# Mutating a nanobody against a toxin-antitoxin translational repressor

The target is the cytotoxic translational repressor of a toxin-antitoxin stability system from Enterobacterales.

Target sequence: MDYLEFIETTSFSKVRKELMEDDEFQELQNYLLKNHEKGDTLSHTGGCKKIRWNRQGMGKQGGVRVIYYVRLLSGRLYLLLVYPKNAKSDLTGKEKTILKSISQQFL

Starting nanobody, numbered sequentially rather than by an antibody scheme: DVQLVESGGGLVQPGGSLRLSCAASGFTSSILLVGWFRQAPGKEREFIGAIEWDGDFRFYAVSVKGRFTISRDNSKNTLYLQMNSLRPEDTAVYYCAAYRPFLSIGGDNWYWGQGTLVTVSS

Folding the sequences together gives this model.
């Protein structure tokens, strides 16, 4: 599979527009096209994954986390949430339960 | 300041219906999700369902899917929970909640209402 359709939730789109320019977002998408399997699988989320992304020119303070879900049978990658690492450390149990409910809607 | 005020709770017979309302005020553009949780006596707070505040995506816990429907009226800043086919195990305090992932470092990213009691009993 050399193609994935990237689908943004409204929540993801709102936040990523505040965090990165369109050209950097394209670089993130290109990275995920090749590397989505390498993300950390989040337990109790129905298979959601997390990657770390370092925004260009921002050093250690530029780190963001991207939460996504891949459904290979449909060739789709769902971009669910993005946030700066200094704004949030770990997903809570409530957030993981919500992610599980979301991933189950994409089946 | 974000405020959430639930109303519409009460006593209802099994198989009945009830609609809860949540009046919201003070929302900023950083609010991503609004939704409902419930807490039965002696149990942990349980996620029921949510909707994106500025989008159309809705999702529900398996325990209520097909029976409960979330809607909102943005002209009134009000979130609704329509509960149908109620069962005694739906007895709980129902909380409206709003999710803001950047509220504070190390703090809770959720705003909570005070809750409204729903009792399902014959």
């Amino acid at each position: 599979m050399d193609y994935l359709e990237f689908i943004e939730t409204t929540s993801f789109s709102k936040v990523r527009k505040e965090l990165m320019e369109d050209d950097e977002f394209q670089e993130l998408q290109n990275y995920l096209l090749k590397n989505h399997e390498k993300g950390d699988t989040l337990s109790h989320t129905g298979g959601c994954k997390k990657i770390r992304w370092n925004r260009q020119g921002m050093g250690k303070q530029g780190g963001v986390r991207v939460i996504y879900y891949v459904r290979l049978l449909s060739g789709r990658l769902y971009l669910l949430l993005v946030y700066p690492k200094n704004a949030k450390s770990d997903l809570t149990g409530k957030e993981k339960t919500i992610l599980k409910s979301i991933s189950q809607q994409f089946l | 300041d974000v405020q959430l005020v639930e109303s519409g709770g009460g006593l209802v017979q099994p198989g009945g219906s009830l609609r809860l309302s949540c009046a919201a005020s003070g929302f900023t553009s950083s609010i991503l999700l609004v939704g409902w949780f419930r807490q039965a006596p002696g149990k942990e707070r349980e996620f029921i369902g949510a909707i994106e505040w500025d989008g159309d995506f809705r999702f529900y816990a398996v325990s209520v899917k097909g029976r409960f429907t979330i809607s909102r009226d943005n002209s009134k800043n009000t979130l609704y929970l329509q509960m149908n086919s109620l069962r005694p195990e739906d007895t709980a305090v129902y909380y409206c909640a709003a999710y803001r992932p950047f509220l504070s470092i190390g703090g809770d990213n959720w705003y909570w209402g005070q809750g409204t009691l729903v009792t399902v009993s014959s």

Every structure and binding effect described here is a computational prediction, not a measurement.

## 1. F59Y

With F59Y in place, the nanobody is predicted to bind far more loosely than the starting design. F59, in CDR2, rests against the target's I98 and I102, whereas the tyrosine mutant cannot be placed reliably on the target. The only addition is a hydroxyl, so the likely cost is pushing a polar group into a hydrophobic contact.

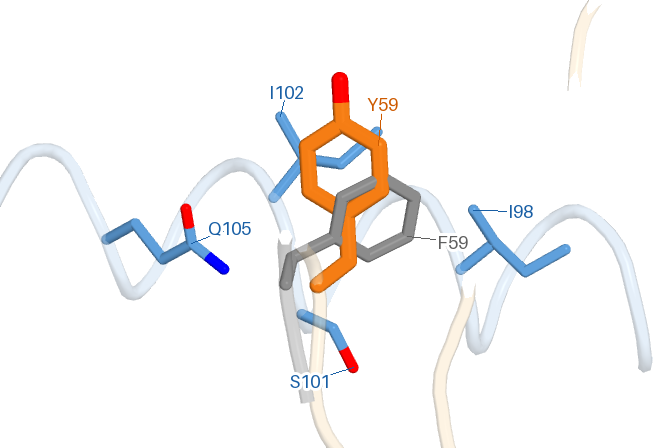
F59Y beside target I98, S101, I102 and Q105, with the old side chain in gray, the new one in orange and target residues in blue. The close-ups each come from a single predicted structure, whose polar contacts are dashed; some don't hold up in repeat predictions, and the text doesn't count them.

## 2. N109L

Next to the starting design, the N109L mutant binds worse in the prediction. N109, in CDR3, only grazes the target's K88 and E95, and the leucine mutant has no dependable binding geometry. Leucine may suit those charged neighbours poorly, but so faint a contact does not really explain the loss.

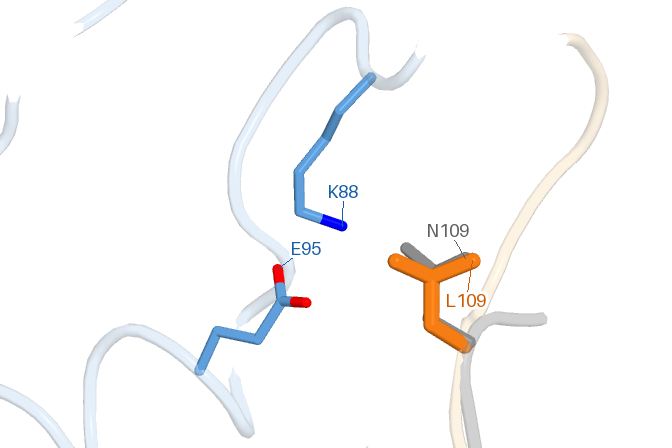
N109L with target K88 and E95.

## 3. F57V

The F57V mutant is expected to bind much less strongly. The ring of F57, in CDR2, lies against the target's helical residues I102 and F106, and with valine the complex becomes uncertain. Valine is hydrophobic but short and branched at the β-carbon, so it probably cannot reach this patch.

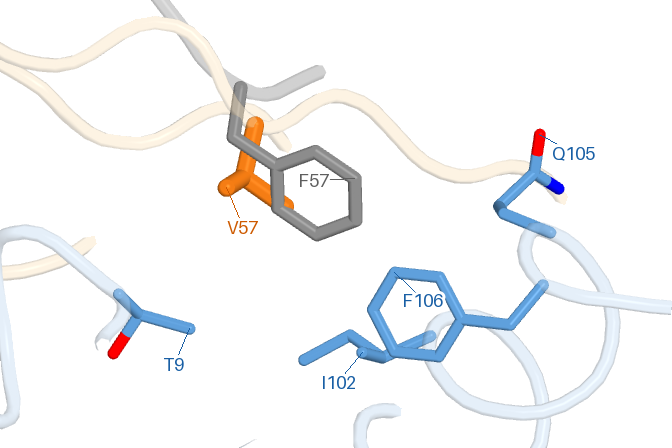
F57V with target T9, I102, Q105 and F106.

## 4. F102W

In this nanobody, F102W boosts predicted binding, and the mutant becomes the best design so far. At this CDR3 position, phenylalanine and tryptophan meet the same target residues: V15, Y83, P84 and A87. Since the partners are unchanged, the larger indole presumably covers this mostly nonpolar surface more fully.

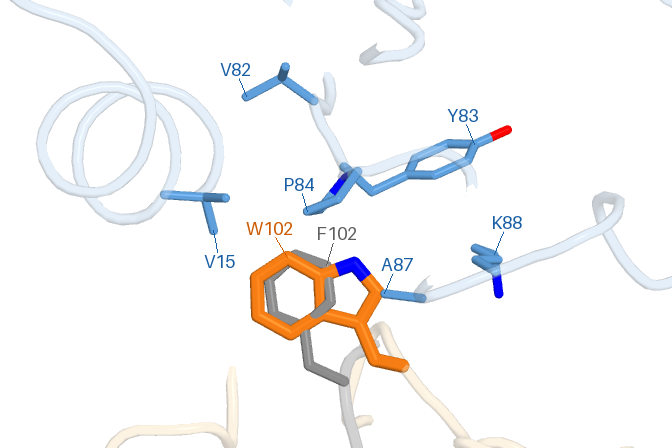
F102W with target V15, V82, Y83, P84, A87 and K88.

## 5. E52Q

Once E52Q is introduced, the modelled nanobody binds far more loosely. E52, in CDR2, hydrogen-bonds to the backbone and side chains of the target's T10 and S11, while the glutamine mutant finds no convincing placement. A carboxylate accepts hydrogen bonds at both oxygens, and replacing one with an NH2 donor probably disrupts that network.

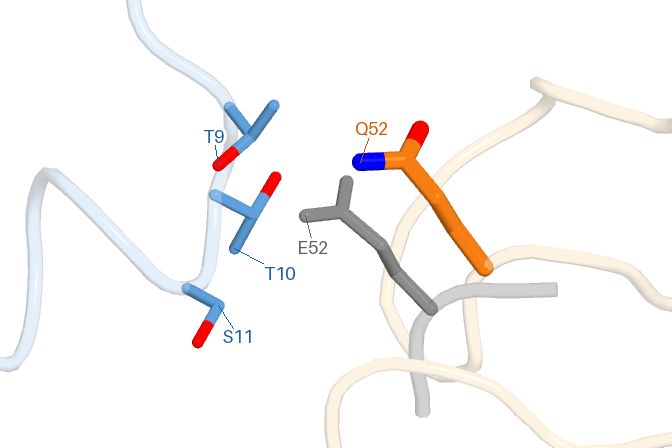
E52Q with target T9, T10 and S11.

## 6. F57I

Compared with the best design so far, the F57I mutant is predicted to bind far worse. The phenylalanine's contact with target I102 and F106 again gives way to an unreliable complex. Isoleucine is larger than valine but shares its β-branch, which suggests that shape near the backbone matters here.

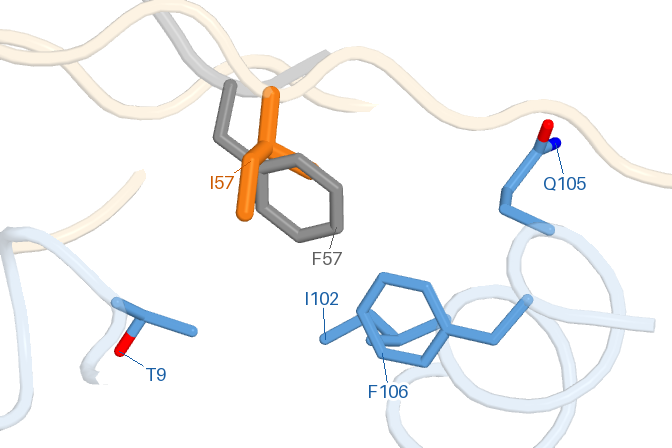
F57I with target T9, I102, Q105 and F106.

## 7. G55Y

The G55Y mutant is computed to bind much less strongly. G55, in CDR2, just brushes the target's T10, and the tyrosine mutant yields no trustworthy arrangement to inspect. There may be no room for a ring, or the loop may need a backbone conformation that glycine adopts most easily.

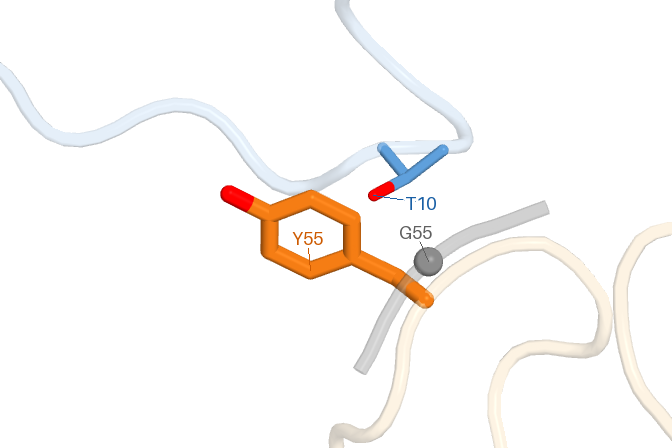
G55Y with target T10.

## 8. L103G

L103G greatly boosts predicted binding and joins F102W in the best design so far. L103, in CDR3, makes only glancing contact with the target's A87, and glycine makes no lasting contact, so direct interactions do not explain the gain. Glycine may let the loop settle more comfortably around the nanobody's neighbouring W102.

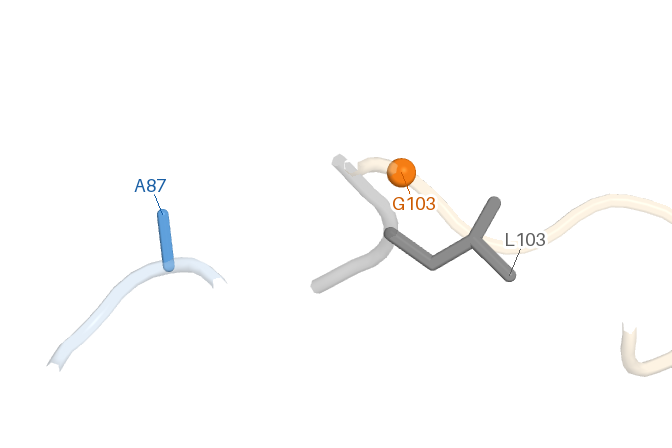
L103G with target A87.

## 9. W102P

With W102P, the nanobody is expected to bind more loosely. The tryptophan covers target V15, Y83, P84 and A87, whereas proline touches only Y83 and K88. The nanobody's P101 also loses its backbone hydrogen bond to target K88, although its W110 gains a contact with target K94. Proline probably both covers too little surface and distorts the loop.

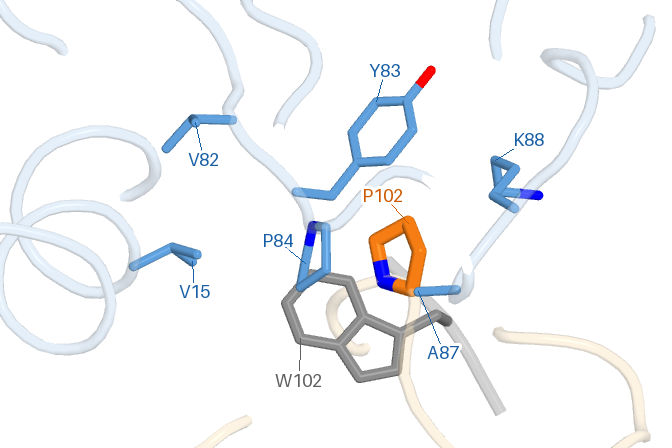
W102P with target V15, V82, Y83, P84, A87 and K88.

## 10. W110F

Next to the best design so far, the W110F mutant binds better in the prediction, so it is carried forward with F102W and L103G. W110, in CDR3, leans on the target's I98, while phenylalanine keeps that contact and also meets target K94. The smaller ring seems to sit better along the helix, perhaps against the aliphatic part of the lysine.

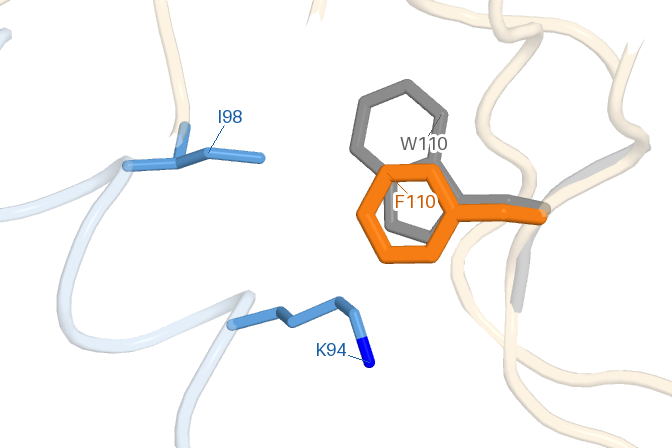
W110F with target K94 and I98.

## 11. Y99A

The Y99A mutant is predicted to bind much less strongly. Y99, in CDR3, lies against the target's E95 and hydrogen-bonds to it, and with alanine the binding mode is no longer well defined. Ring and hydroxyl disappear together, so we cannot tell which matters more.

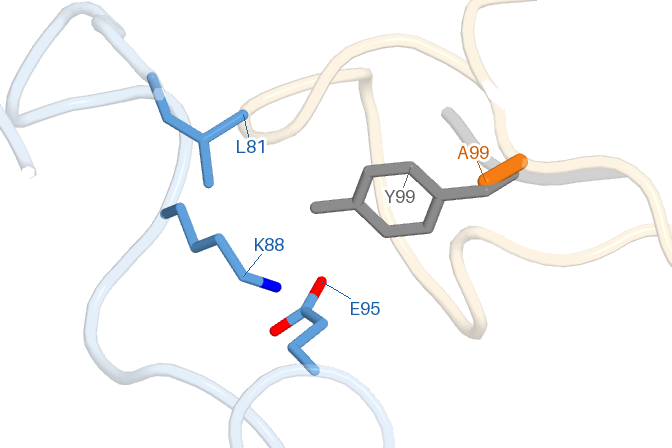
Y99A with target L81, K88 and E95.

## 12. I31Y

In this nanobody, I31Y sharply reduces computed binding. I31, in CDR1, makes a backbone hydrogen bond to the target's K14, whereas tyrosine holds no persistent contact. The adjacent L32 also loses target K14 and V15, and new contacts from nanobody F57 to target T9 and from nanobody F110 to target E95 do not compensate. The bulky ring probably displaces CDR1, which would explain how a side-chain change breaks a backbone interaction.

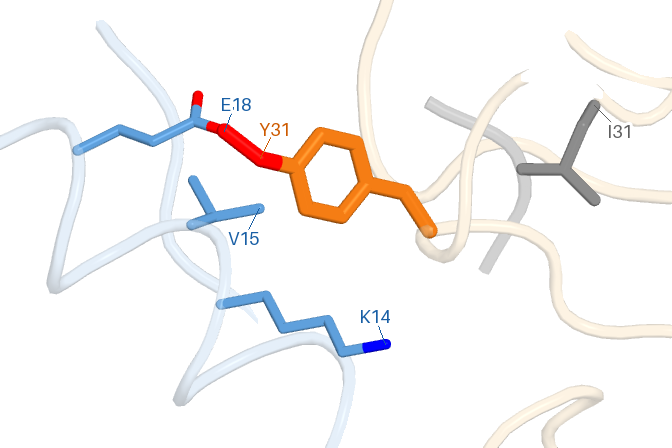
I31Y with target K14, V15 and E18.

## 13. I105S

With I105S in place, the nanobody is predicted to bind about as before, and the mutation is not kept. I105, in CDR3, touches target N86 and A87 in the starting design, but in the best design so far it has no consistent partner, and neither does serine. That probably accounts for the indifference to size and polarity.

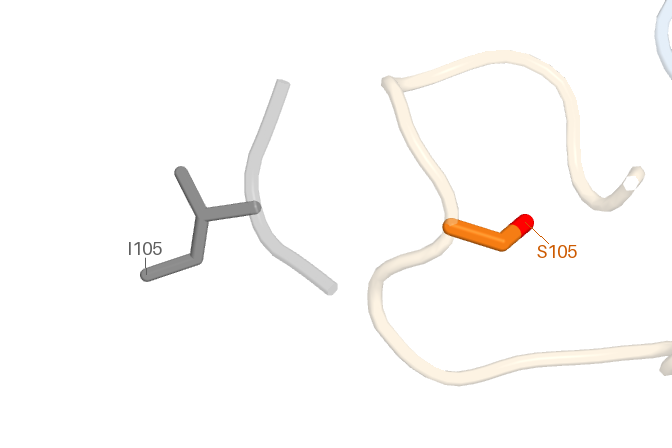
I105S with the old nanobody laid onto the new pose and no target residue near enough to draw.

## 14. F57M

Against the best design so far, the F57M mutant binds about equally well in the prediction, so phenylalanine stays. Methionine keeps the contact with target I102 and trades target F106 for T9. A flexible, unbranched chain can apparently stand in for the ring, so aromaticity does not seem essential.

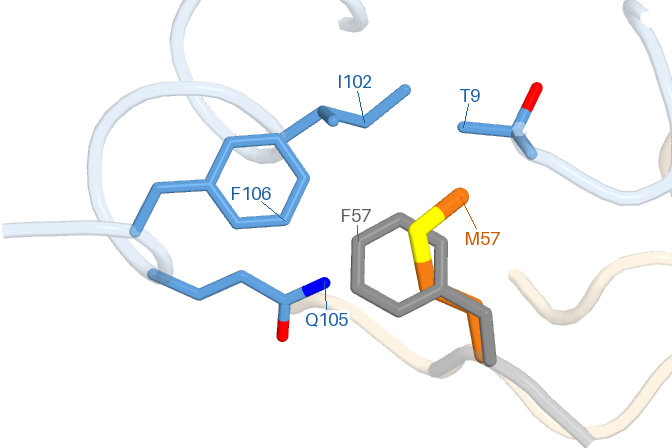
F57M with target T9, I102, Q105 and F106.

## 15. F57L

The F57L mutant is expected to bind about as strongly as the best design so far, which is unchanged. Leucine retains target F106 but gives up I102. Its isomer isoleucine fares far worse, as does valine, pointing to β-branching as the problem, although both are tested on earlier backgrounds.

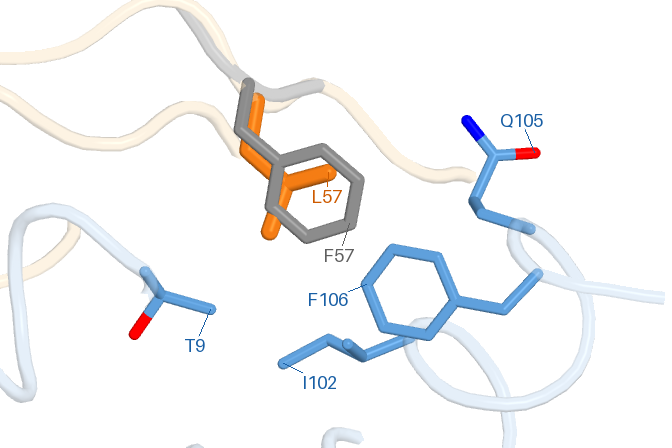
F57L with target T9, I102, Q105 and F106.

## 16. F59L

F59L reduces predicted binding. In the best design so far, F59 spans I98, S101, I102 and Q105 along the target helix, while leucine reaches only I102. The nanobody's L32 also loses contact with target K14. Taken with F59Y, this suggests that the site prefers a broad, flat side chain without a polar tip.

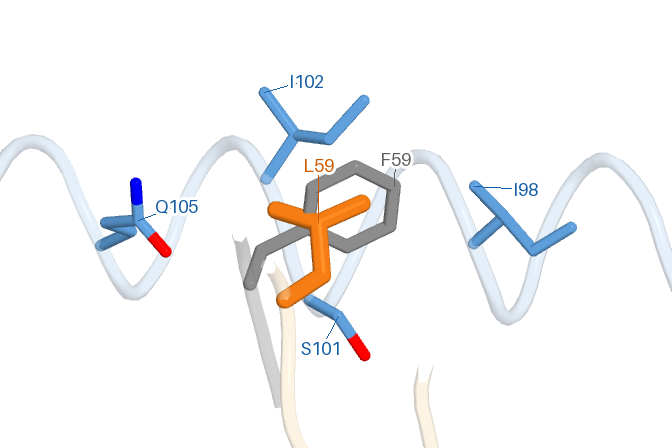
F59L with target I98, S101, I102 and Q105.

## 17. G55I

Once G55I is introduced, the modelled nanobody binds far more loosely. Isoleucine makes fuller contact with target T10 than glycine does, but nanobody E52 loses a hydrogen bond to target S11, and nanobody F57 comes away from target I102. As with tyrosine, bulk here probably disturbs the way CDR2 presents its other side chains.

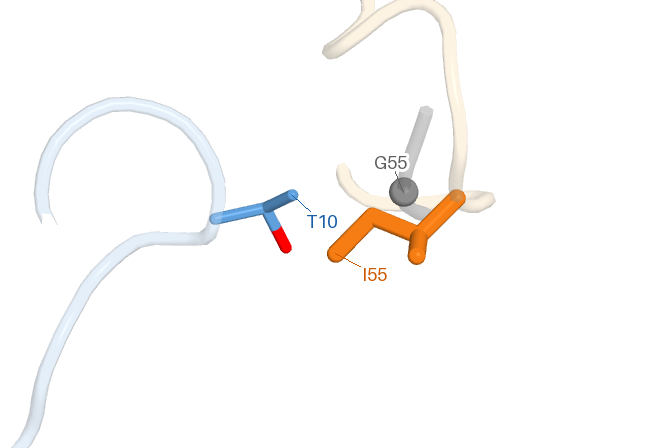
G55I with target T10.

## 18. S29D

Next to the best design so far, the S29D mutant is computed to bind about equally well, and serine is retained. Either residue at this CDR1 position hydrogen-bonds to the target's K14 through its backbone. Aspartate forms no salt bridge with the lysine, which may be why its charge brings no clear benefit.

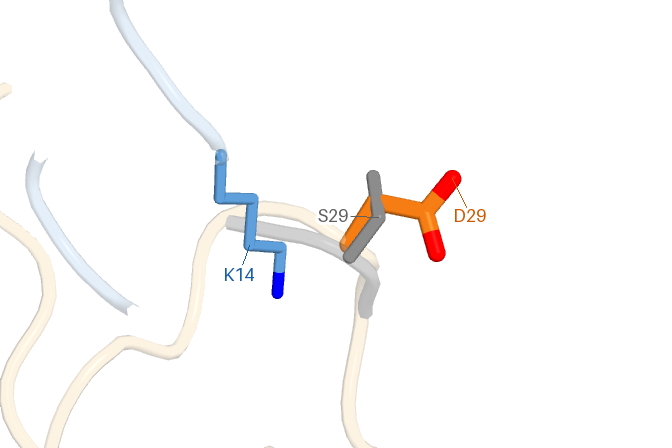
S29D with target K14.

## 19. L32V

The L32V mutant is predicted to bind much less strongly. L32, in CDR1, nestles against the target's S11, K14 and V15, whereas valine touches only S11. Being a carbon shorter, it probably cannot reach across this face of the helix.

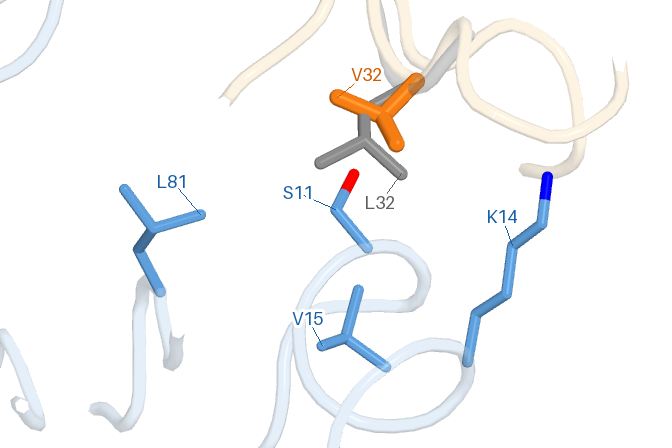
L32V with target S11, K14, V15 and L81.

## The resulting design and what this target wants

The best design overall carries F102W, L103G and W110F. It is predicted to bind far better than the starting nanobody, with a confidently modelled interface.

Final sequence: DVQLVESGGGLVQPGGSLRLSCAASGFTSSILLVGWFRQAPGKEREFIGAIEWDGDFRFYAVSVKGRFTISRDNSKNTLYLQMNSLRPEDTAVYYCAAYRPWGSIGGDNFYWGQGTLVTVSS

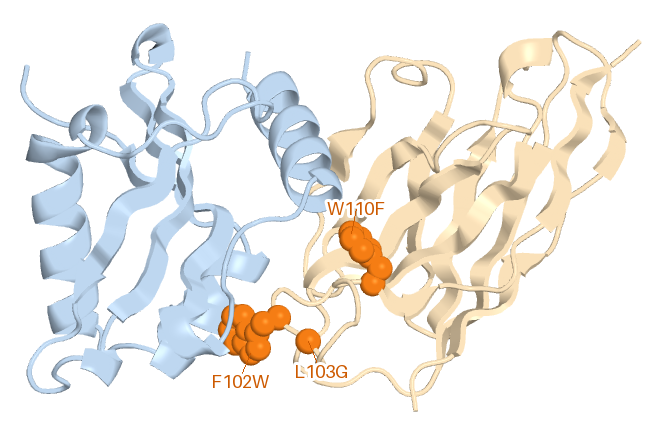
The whole final complex, with the target in pale blue, the nanobody in pale orange and the side chains that differ from the start as orange spheres.

Along the target helix from K94 to F106, the predictions favor well-fitted hydrophobic side chains. On the nanobody, that means phenylalanine at 59 and 110, and phenylalanine, methionine or leucine at 57, together with tyrosine at 99 to hydrogen-bond to target E95. The framework residues F37, F47 and W112 also lie against this helix, but no mutant tests them.

At the target patch formed by V15, Y83, P84 and A87, the predictions favor tryptophan at nanobody position 102, followed by glycine at 103. Around target T10 to V15, they favor the nanobody's E52 carboxylate, the reach of L32 and a CDR1 backbone placed to hydrogen-bond to target K14. That lysine also forms a salt bridge with nanobody D54, which is likewise untested.

The nanobody changes to avoid, by these predictions, are β-branched residues at 57, valine at 32, bulk at 55, tyrosine at 31 or 59, leucine at 59 or 109, glutamine at 52, alanine at 99 and proline at 102. Positions 29 and 105 tolerate the substitutions tried, consistent with their side chains contributing little to the final interface.